An arginine on a loop of the RNA-binding protein KhpA marked the site studied here, its long, positively charged side chain lying near a largely hydrophobic stretch of helices. The binder was an 86-residue minibinder with three helices.

Target sequence: MLKDLVEYVAKSLVDVPEAVEVKEIEGEQTTVIELKVAKEDLGKVIGRQGRTARALRTILGAASTKAQKRAVLEILE

Starting binder: SEEAERKRRVEEISLSYAGEYITQFVGHVVFGLEPDLTIPEFDELLIKKIKKDLRKEGLSDKEIEKGVKIYKKYKKRFLKLYAENQ

Structure prediction before any mutation:
Amino acid sequence: MLKDLVEYVAKSLVDVPEAVEVKEIEGEQTTVIELKVAKEDLGKVIGRQGRTARALRTILGAASTKAQKRAVLEILE
Amino acid sequence: SEEAERKRRVEEISLSYAGEYITQFVGHVVFGLEPDLTIPEFDELLIKKIKKDLRKEGLSDKEIEKGVKIYKKYKKRFLKLYAENQ
Repeated sequence: MLKDLVEYVAKSLVDVPEAVEVKEIEGEQTTVIELKVAKEDLGKVIGRQGRTARALRTILGAASTKAQKRAVLEILE
Repeated sequence: SEEAERKRRVEEISLSYAGEYITQFVGHVVFGLEPDLTIPEFDELLIKKIKKDLRKEGLSDKEIEKGVKIYKKYKKRFLKLYAENQ
């Protein structure tokens, strides 16, 4: 579910959607969502002044509270 | 070139706001979060912000209109992908 959210948003914004990789690493208290995109697309998922990345992290935080589990977004360079 | 730089600026600003729309849509529609604004109200707000930001960058009315079109293009692209995966 959280992986799908990040994947949908990333694929909608990038020039190379086939390079989008999202990995969900499940821990006991925390789920880590790792997002990898083509190097040229990094700015598109981060957004101007980090707005898109911040919005993603806010939504993940709200969704994880509803699921009673902490989620962390890591955008891999 | 100067024209290439202006085009890039228009695209970056517009795409960033499209990212915000898409994120809000998913939060509301998929995760049931209750935002302060409805999706149409938020869409209208973002278009106003695009125009304001592009005007602040000194861009022409034609370039601002192109920015709104770019925003709508990415919004529509997302909505199509979302519908195809339902």

All structures and outcomes here came from computational prediction, with no affinity ever measured. Each mutant was made from, and compared with, the reference: the best design so far. Mutations always refer to the binder.

## Mutant 1

Glu20Tyr, Gly27Met and Asn85Tyr enlarged residues that had rested against target Arg51, grazed target Ile59 and packed on target Tyr8, respectively. The mutant underperformed in silico. It could not be placed reliably, and although crowding was plausible, no single mutation could be blamed.

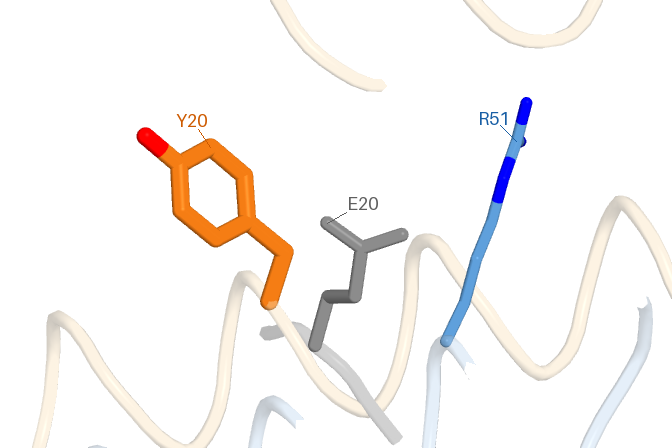
Glu20Tyr beside target Arg51, with the old side chain gray, the new one orange and target residues blue. Throughout, dashed lines are the polar contacts of just the one model drawn; the text follows the consensus of the predictions, so the two can differ.

## Mutant 2

Leu15Met, Phe31Pro and Asp53Ser came together. Leu15 had touched target Leu13 and Lys44, while Asp53 had a salt bridge to target Arg51. Phe31 had nestled among target Met1, Leu2, Leu5 and Ala63, its backbone hydrogen-bonded to target Lys66.

The result was a poorer predicted binder, with an uncertain pose. Proline lacks an aromatic ring and constrains the backbone, making it a suspect, though an unisolated one.

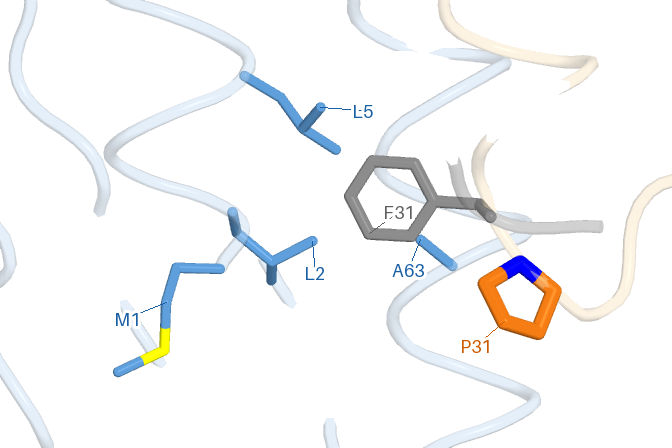
Phe31Pro with target Met1, Leu2, Leu5 and Ala63.

## Mutant 3

Arg77Lys changed a helix 3 residue that had hydrogen-bonded to the backbone of target Lys11 and Val14. This underperformed in silico, leaving no dependable pose. Lysine kept the positive charge but may have lacked the reach and geometry for those bonds.

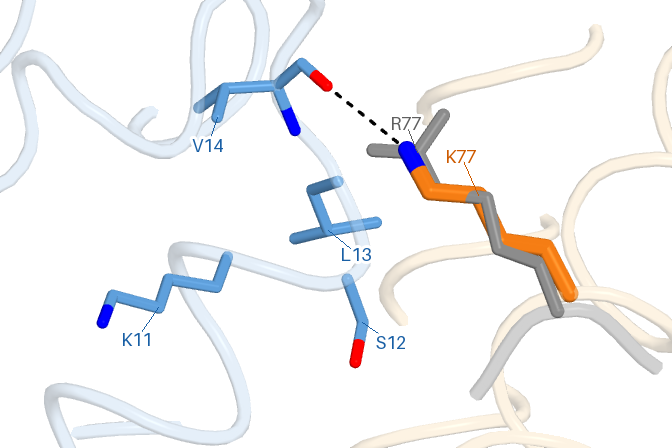
Arg77Lys with target Lys11, Ser12, Leu13 and Val14.

## Mutant 4

Ser16Trp replaced a helix 1 serine hydrogen-bonded to the backbone of target Arg48. It gave a far poorer predicted binder whose placement was unresolved. An indole probably could not fit where a small hydroxyl had approached the target's main chain.

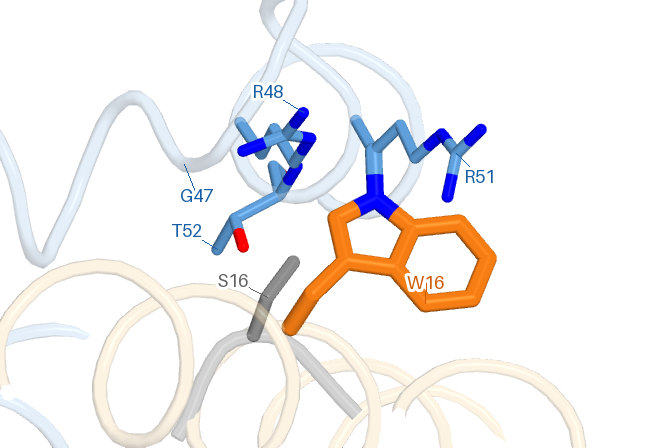
Ser16Trp with target Gly47, Arg48, Arg51 and Thr52.

## Mutant 5

Ser16Gln exchanged the same serine, the partner of target Arg48, for a longer polar residue. The mutant underperformed in silico, less severely than with tryptophan, and had no trustworthy pose. Glutamine can donate hydrogen bonds, so its length was the likelier problem.

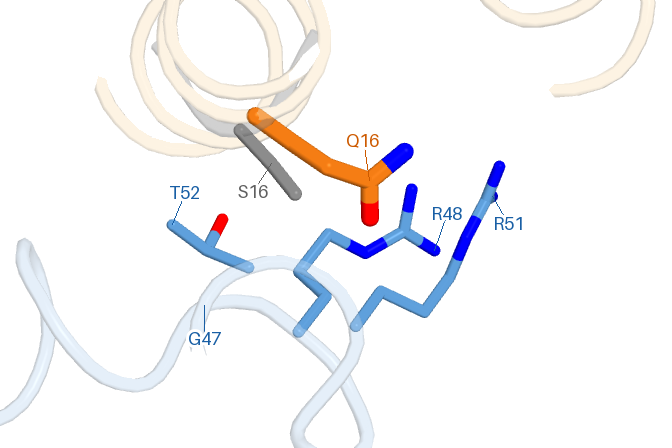
Ser16Gln with target Gly47, Arg48, Arg51 and Thr52.

## Mutant 6

Glu12Val altered a helix 1 residue that had formed a salt bridge with target Arg48. A poorer predicted binder resulted, with its contacts undetermined. Valine offers no countercharge to arginine and favors helices less, either of which could have mattered.

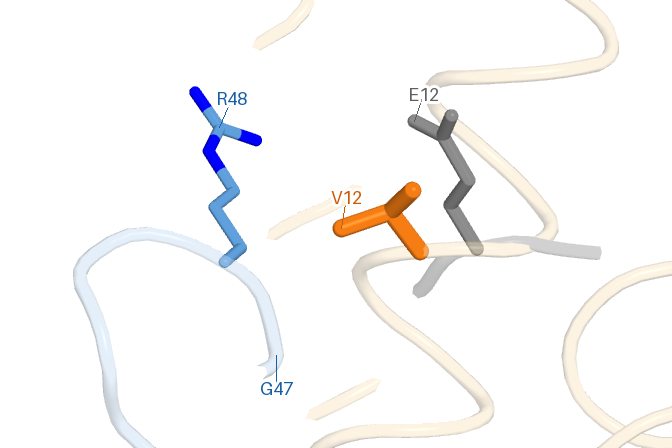
Glu12Val with target Gly47 and Arg48.

## Mutant 7

Leu15Ala shortened the helix 1 side chain lying against target Leu13 and Lys44. It underperformed in silico and could not be positioned with confidence. A lone methyl group presumably covered too little of that surface.

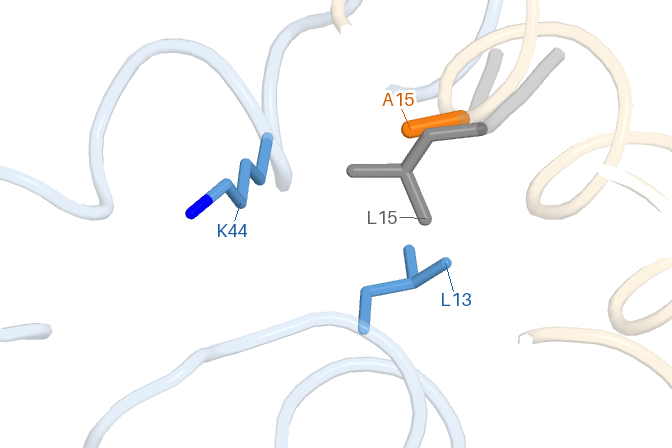
Leu15Ala with target Leu13 and Lys44.

## Mutant 8

In helix 1, Thr23 had packed against target Ala55, Leu56 and Ile59. Thr23Lys made a poorer predicted binder. No reliable pose emerged, but a long, charged side chain would likely have been costly to bury in this nonpolar patch.

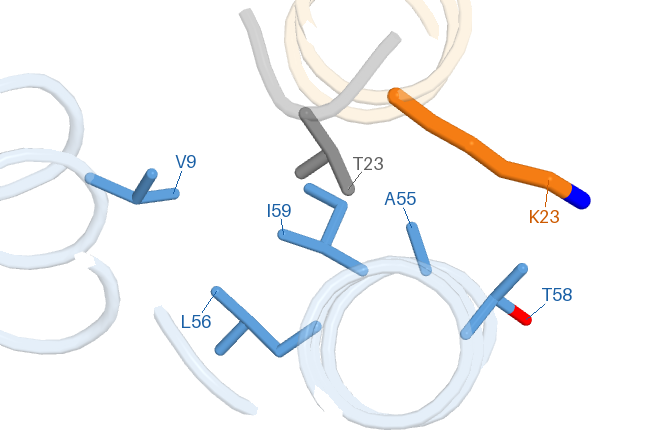
Thr23Lys with target Val9, Ala55, Leu56, Thr58 and Ile59.

## Mutant 9

Arg77Asp reversed the charge of the residue bonded to the backbone of target Lys11 and Val14. The mutant greatly outperformed the starting design in silico and became the reference.

Asp77 made no stable target contact, but helix 1 repacked. Binder Ile22 moved from target Val9 to Leu13, binder Thr23 picked up target Val9, and binder Val26 reached target Tyr8, while binder Leu15 lost its packing. Replacing a positive charge near target Lys11 may have eased repulsion that Lys77 would have retained.

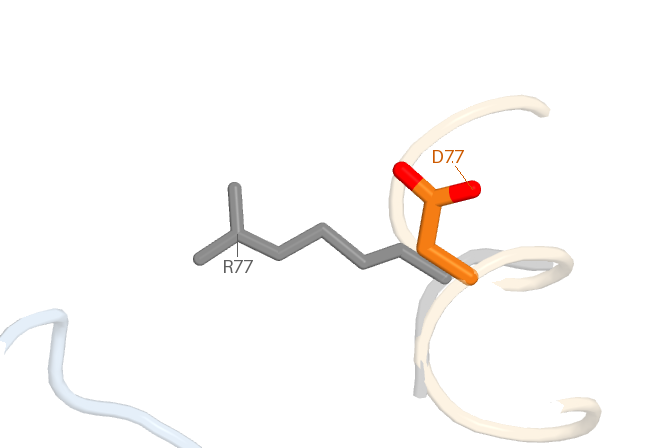
Arg77Asp, with the old binder laid onto the new pose and no target residue close enough to draw.

## Mutant 10

Glu12Gln, Glu20Ser and Asp53Asn neutralized acidic residues. Glu12 had by now only brushed target Arg48, whereas Glu20 packed on target Arg51 and Asp53 formed a salt bridge with it. The combination underperformed badly in silico, with no settled pose. The collective loss of negative charge facing the target arginines was a plausible cause.

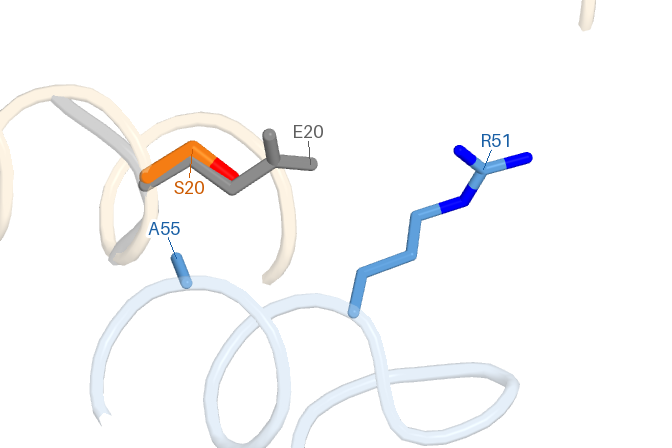
Glu20Ser, laid onto the earlier pose, with target Arg51 and Ala55.

## Mutant 11

Leu33Ala trimmed a loop residue that had covered target Ile59, Ala62 and Ala63. This was a much poorer predicted binder, and its placement was uncertain. The loop leucine probably supplied hydrophobic burial that alanine was too short to provide.

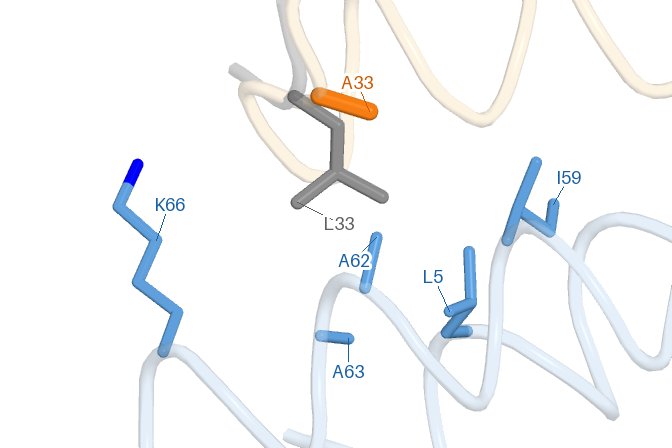
Leu33Ala, laid onto the earlier pose, with target Leu5, Ile59, Ala62, Ala63 and Lys66.

## Mutant 12

Thr23Leu, Val26Tyr and Glu57Tyr were combined. Thr23 had sat among target Val9, Ala55, Leu56 and Ile59, Val26 had touched target Tyr8 and Val9, and Glu57 had a salt bridge to target Arg48. In silico, the mutant underperformed by a wide margin. Without a credible pose, overpacking could not be separated from loss of the salt bridge.

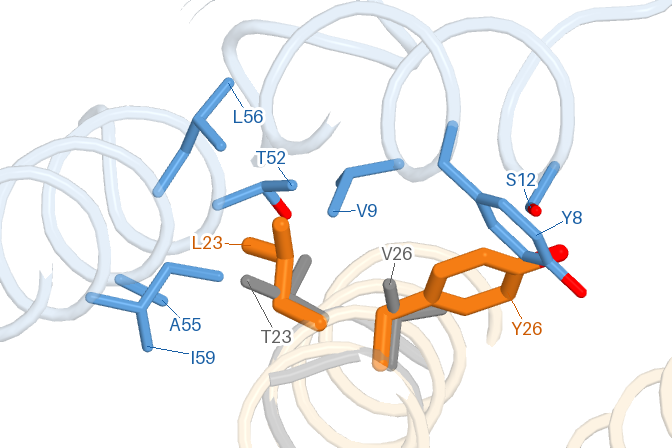
Thr23Leu and Val26Tyr, laid onto the earlier pose, with target Tyr8, Val9, Ser12, Thr52, Ala55, Leu56 and Ile59.

## Mutant 13

Asp53Trp put an aromatic ring in place of the helix 2 residue salt-bridged to target Arg51. It proved a far better predicted binder and was carried forward as the reference.

Trp53 had no persistent target contact. Binder Phe31, however, left target Asp4 and regained its packing on target Leu2 and Ala63 and its backbone bond to target Lys66. Binder Tyr17 and Val26 lost their packing on target Arg51 and Tyr8, respectively. The benefit seemed indirect, and the contacts did not explain how tryptophan produced it.

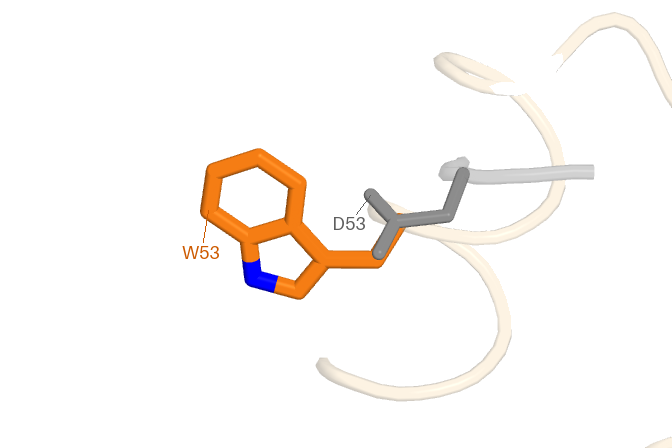
Asp53Trp, with the old binder laid onto the new pose and no target residue within drawing range.

## Mutant 14

Gly19His added a side chain where helix 1 had just skimmed target Leu13 and Thr52. The mutant strongly underperformed in silico and had no well-defined pose. Glycine's few contacts may have concealed a steric role, letting the helix lie close to the target.

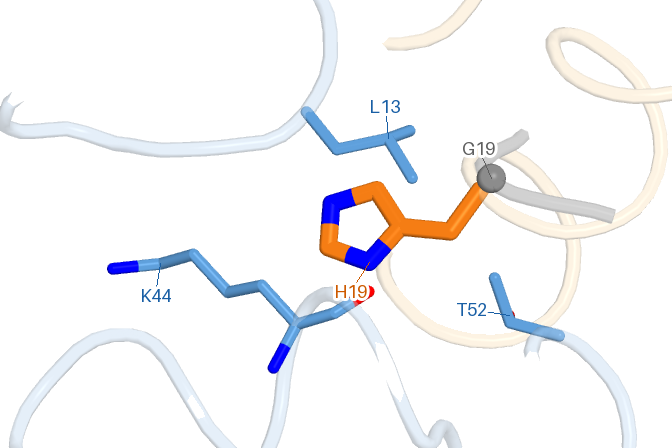
Gly19His with target Leu13, Lys44 and Thr52.

## Mutant 15

Thr23Met, Glu57Tyr and Tyr74Ile changed a residue in each helix. Thr23 had packed on target Val9, Ala55, Leu56 and Ile59, Glu57 had paired with target Arg48, and Tyr74 had rested on target Ser12 and Leu13. A far poorer predicted binder emerged, without a reliable placement. Like mutant 12, it enlarged position 23 and removed the charge at 57, so those effects remained entangled.

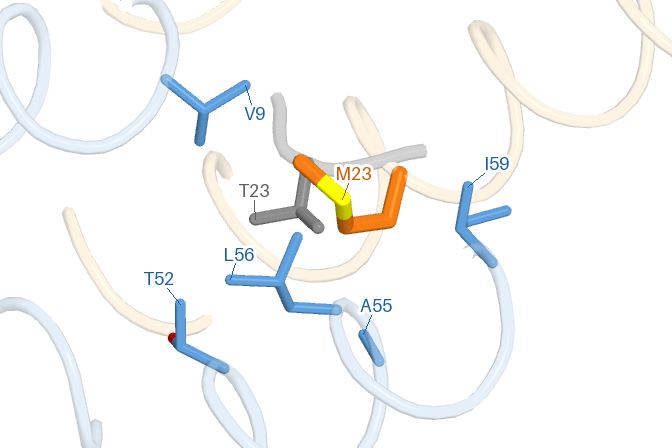
Thr23Met with target Val9, Thr52, Ala55, Leu56 and Ile59.

## Mutant 16

Tyr17Phe and Ile22Leu accompanied the reversion Trp53Asp. Tyr17 had grazed target Arg51, Ile22 had packed on target Leu13, and Trp53 had no lasting target partner. Together they outperformed the reference in silico and replaced it.

Phe17 lightly touched target Arg48 and Arg51, Leu22 stayed on target Leu13, and Asp53 only skimmed target Arg51. A subtly improved fit of helix 1 was possible, but no mutation could be credited alone. Tryptophan at 53 was evidently dispensable in this setting.

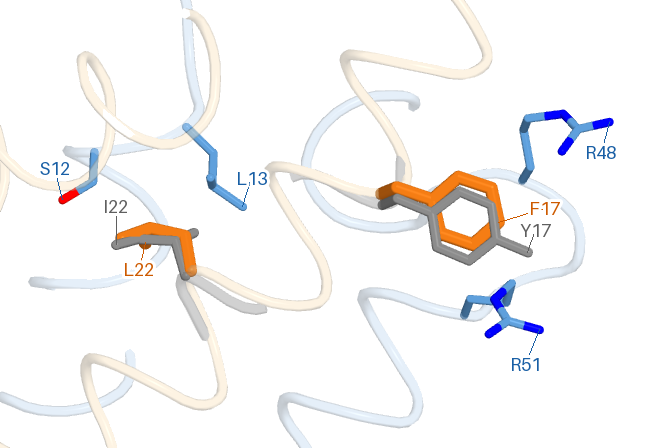
Ile22Leu and Tyr17Phe with target Ser12, Leu13, Arg48 and Arg51.

## Mutant 17

Lys66Glu reversed the charge of the binder's own Lys66, a helix 3 residue with no regular target contact. Performance in silico was essentially unchanged, and the reference was kept. Glu66 also stayed clear of the target, which probably explained the indifference.

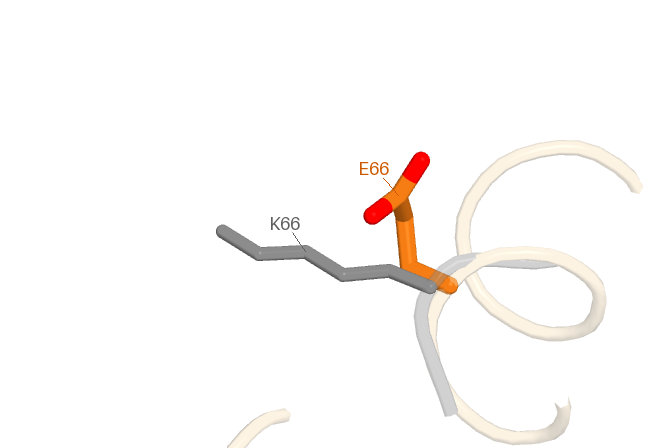
Lys66Glu, with no target residue near enough to be drawn.

## Mutant 18

Leu15Trp, Ser16Leu and Asp77Leu were introduced together. Leu15 and Asp77 had merely brushed target Lys44 and Ser12, respectively, while Ser16 had packed on target Arg48 and hydrogen-bonded to its backbone. The mutant was a much poorer predicted binder.

The pose shifted. Leu16 still touched target Arg48 but lacked the hydrogen bond, and neither Trp15 nor Leu77 held a target contact. Binder Ile13, Glu20 and Thr23 lost their interactions with target Arg48, Arg51 and Ile59, respectively. Mutants 4 and 5 made position 16 a likely contributor.

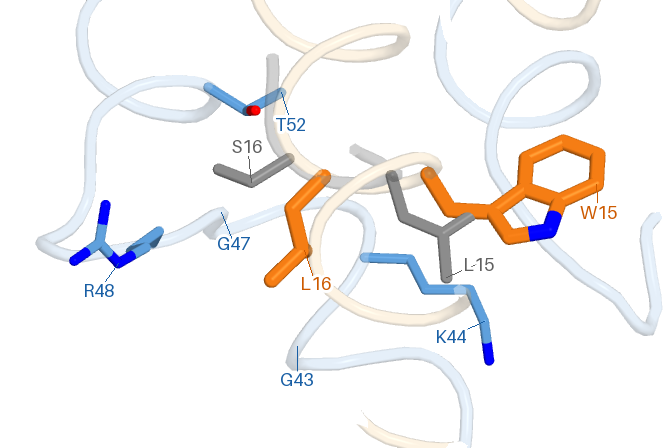
Ser16Leu and Leu15Trp with target Gly43, Lys44, Gly47, Arg48 and Thr52.

## Mutant 19

Phe78Val shrank a helix 3 residue packed against target Tyr8. It underperformed heavily in silico. Val78 still touched that tyrosine, and binder Val26 and Asn85 gained target Leu5 and Tyr8, respectively. However, binder Leu22 lost target Leu13 and binder Thr23 lost target Val9, suggesting that the phenyl ring had helped keep helix 1 seated.

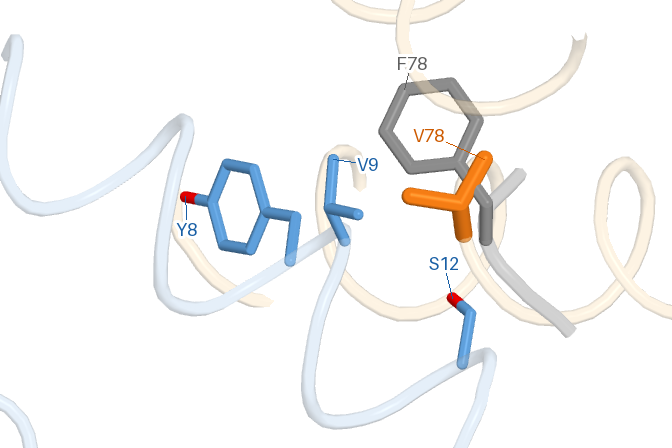
Phe78Val with target Tyr8, Val9 and Ser12.

## What the predictions favored

Mutant 16 was the best design overall, a far better predicted binder than the start, with a confidently modelled interface. It retained Tyr17Phe, Ile22Leu and Arg77Asp.

Final binder: SEEAERKRRVEEISLSFAGEYLTQFVGHVVFGLEPDLTIPEFDELLIKKIKKDLRKEGLSDKEIEKGVKIYKKYKKDFLKLYAENQ

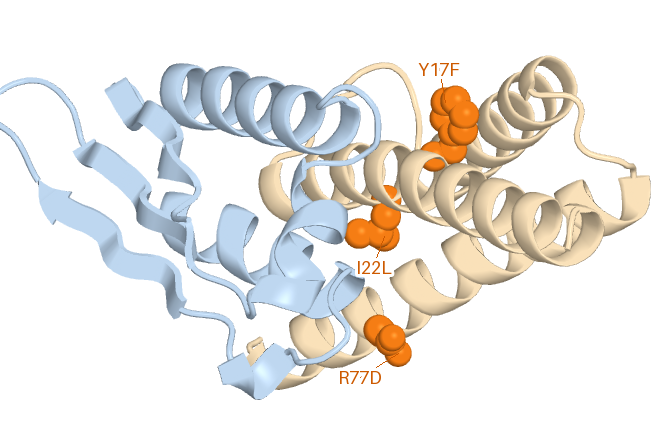
The final complex, with the target pale blue, the binder pale orange and side chains that differ from the start as orange spheres.

Around the target arginines, the predictions favored a small hydrogen-bonding serine at binder position 16, reaching the backbone of target Arg48. Binder Glu12 and Ile13 packed on that arginine, while binder Glu57 and Glu20 formed salt bridges with target Arg48 and Arg51, respectively.

Along the target helices, they favored close hydrophobic fit: binder Gly19 left room, compact Thr23 met target Val9, Ala55, Leu56 and Ile59, and binder Leu22 and Tyr74 covered target Leu13. Binder Phe31 lay on target Leu2, Leu5 and Ala63, binder Leu33 on target Ile59 and Ala62, and binder Phe78, Leu81 and Tyr82 around target Tyr8. At the binder's periphery, aspartate was preferred to arginine or lysine at 77.

The changes to avoid in the binder, by these predictions, were added bulk at 16 or 19, lysine at 23, smaller side chains at 33 or 78, and wholesale removal of the acids facing the target arginines.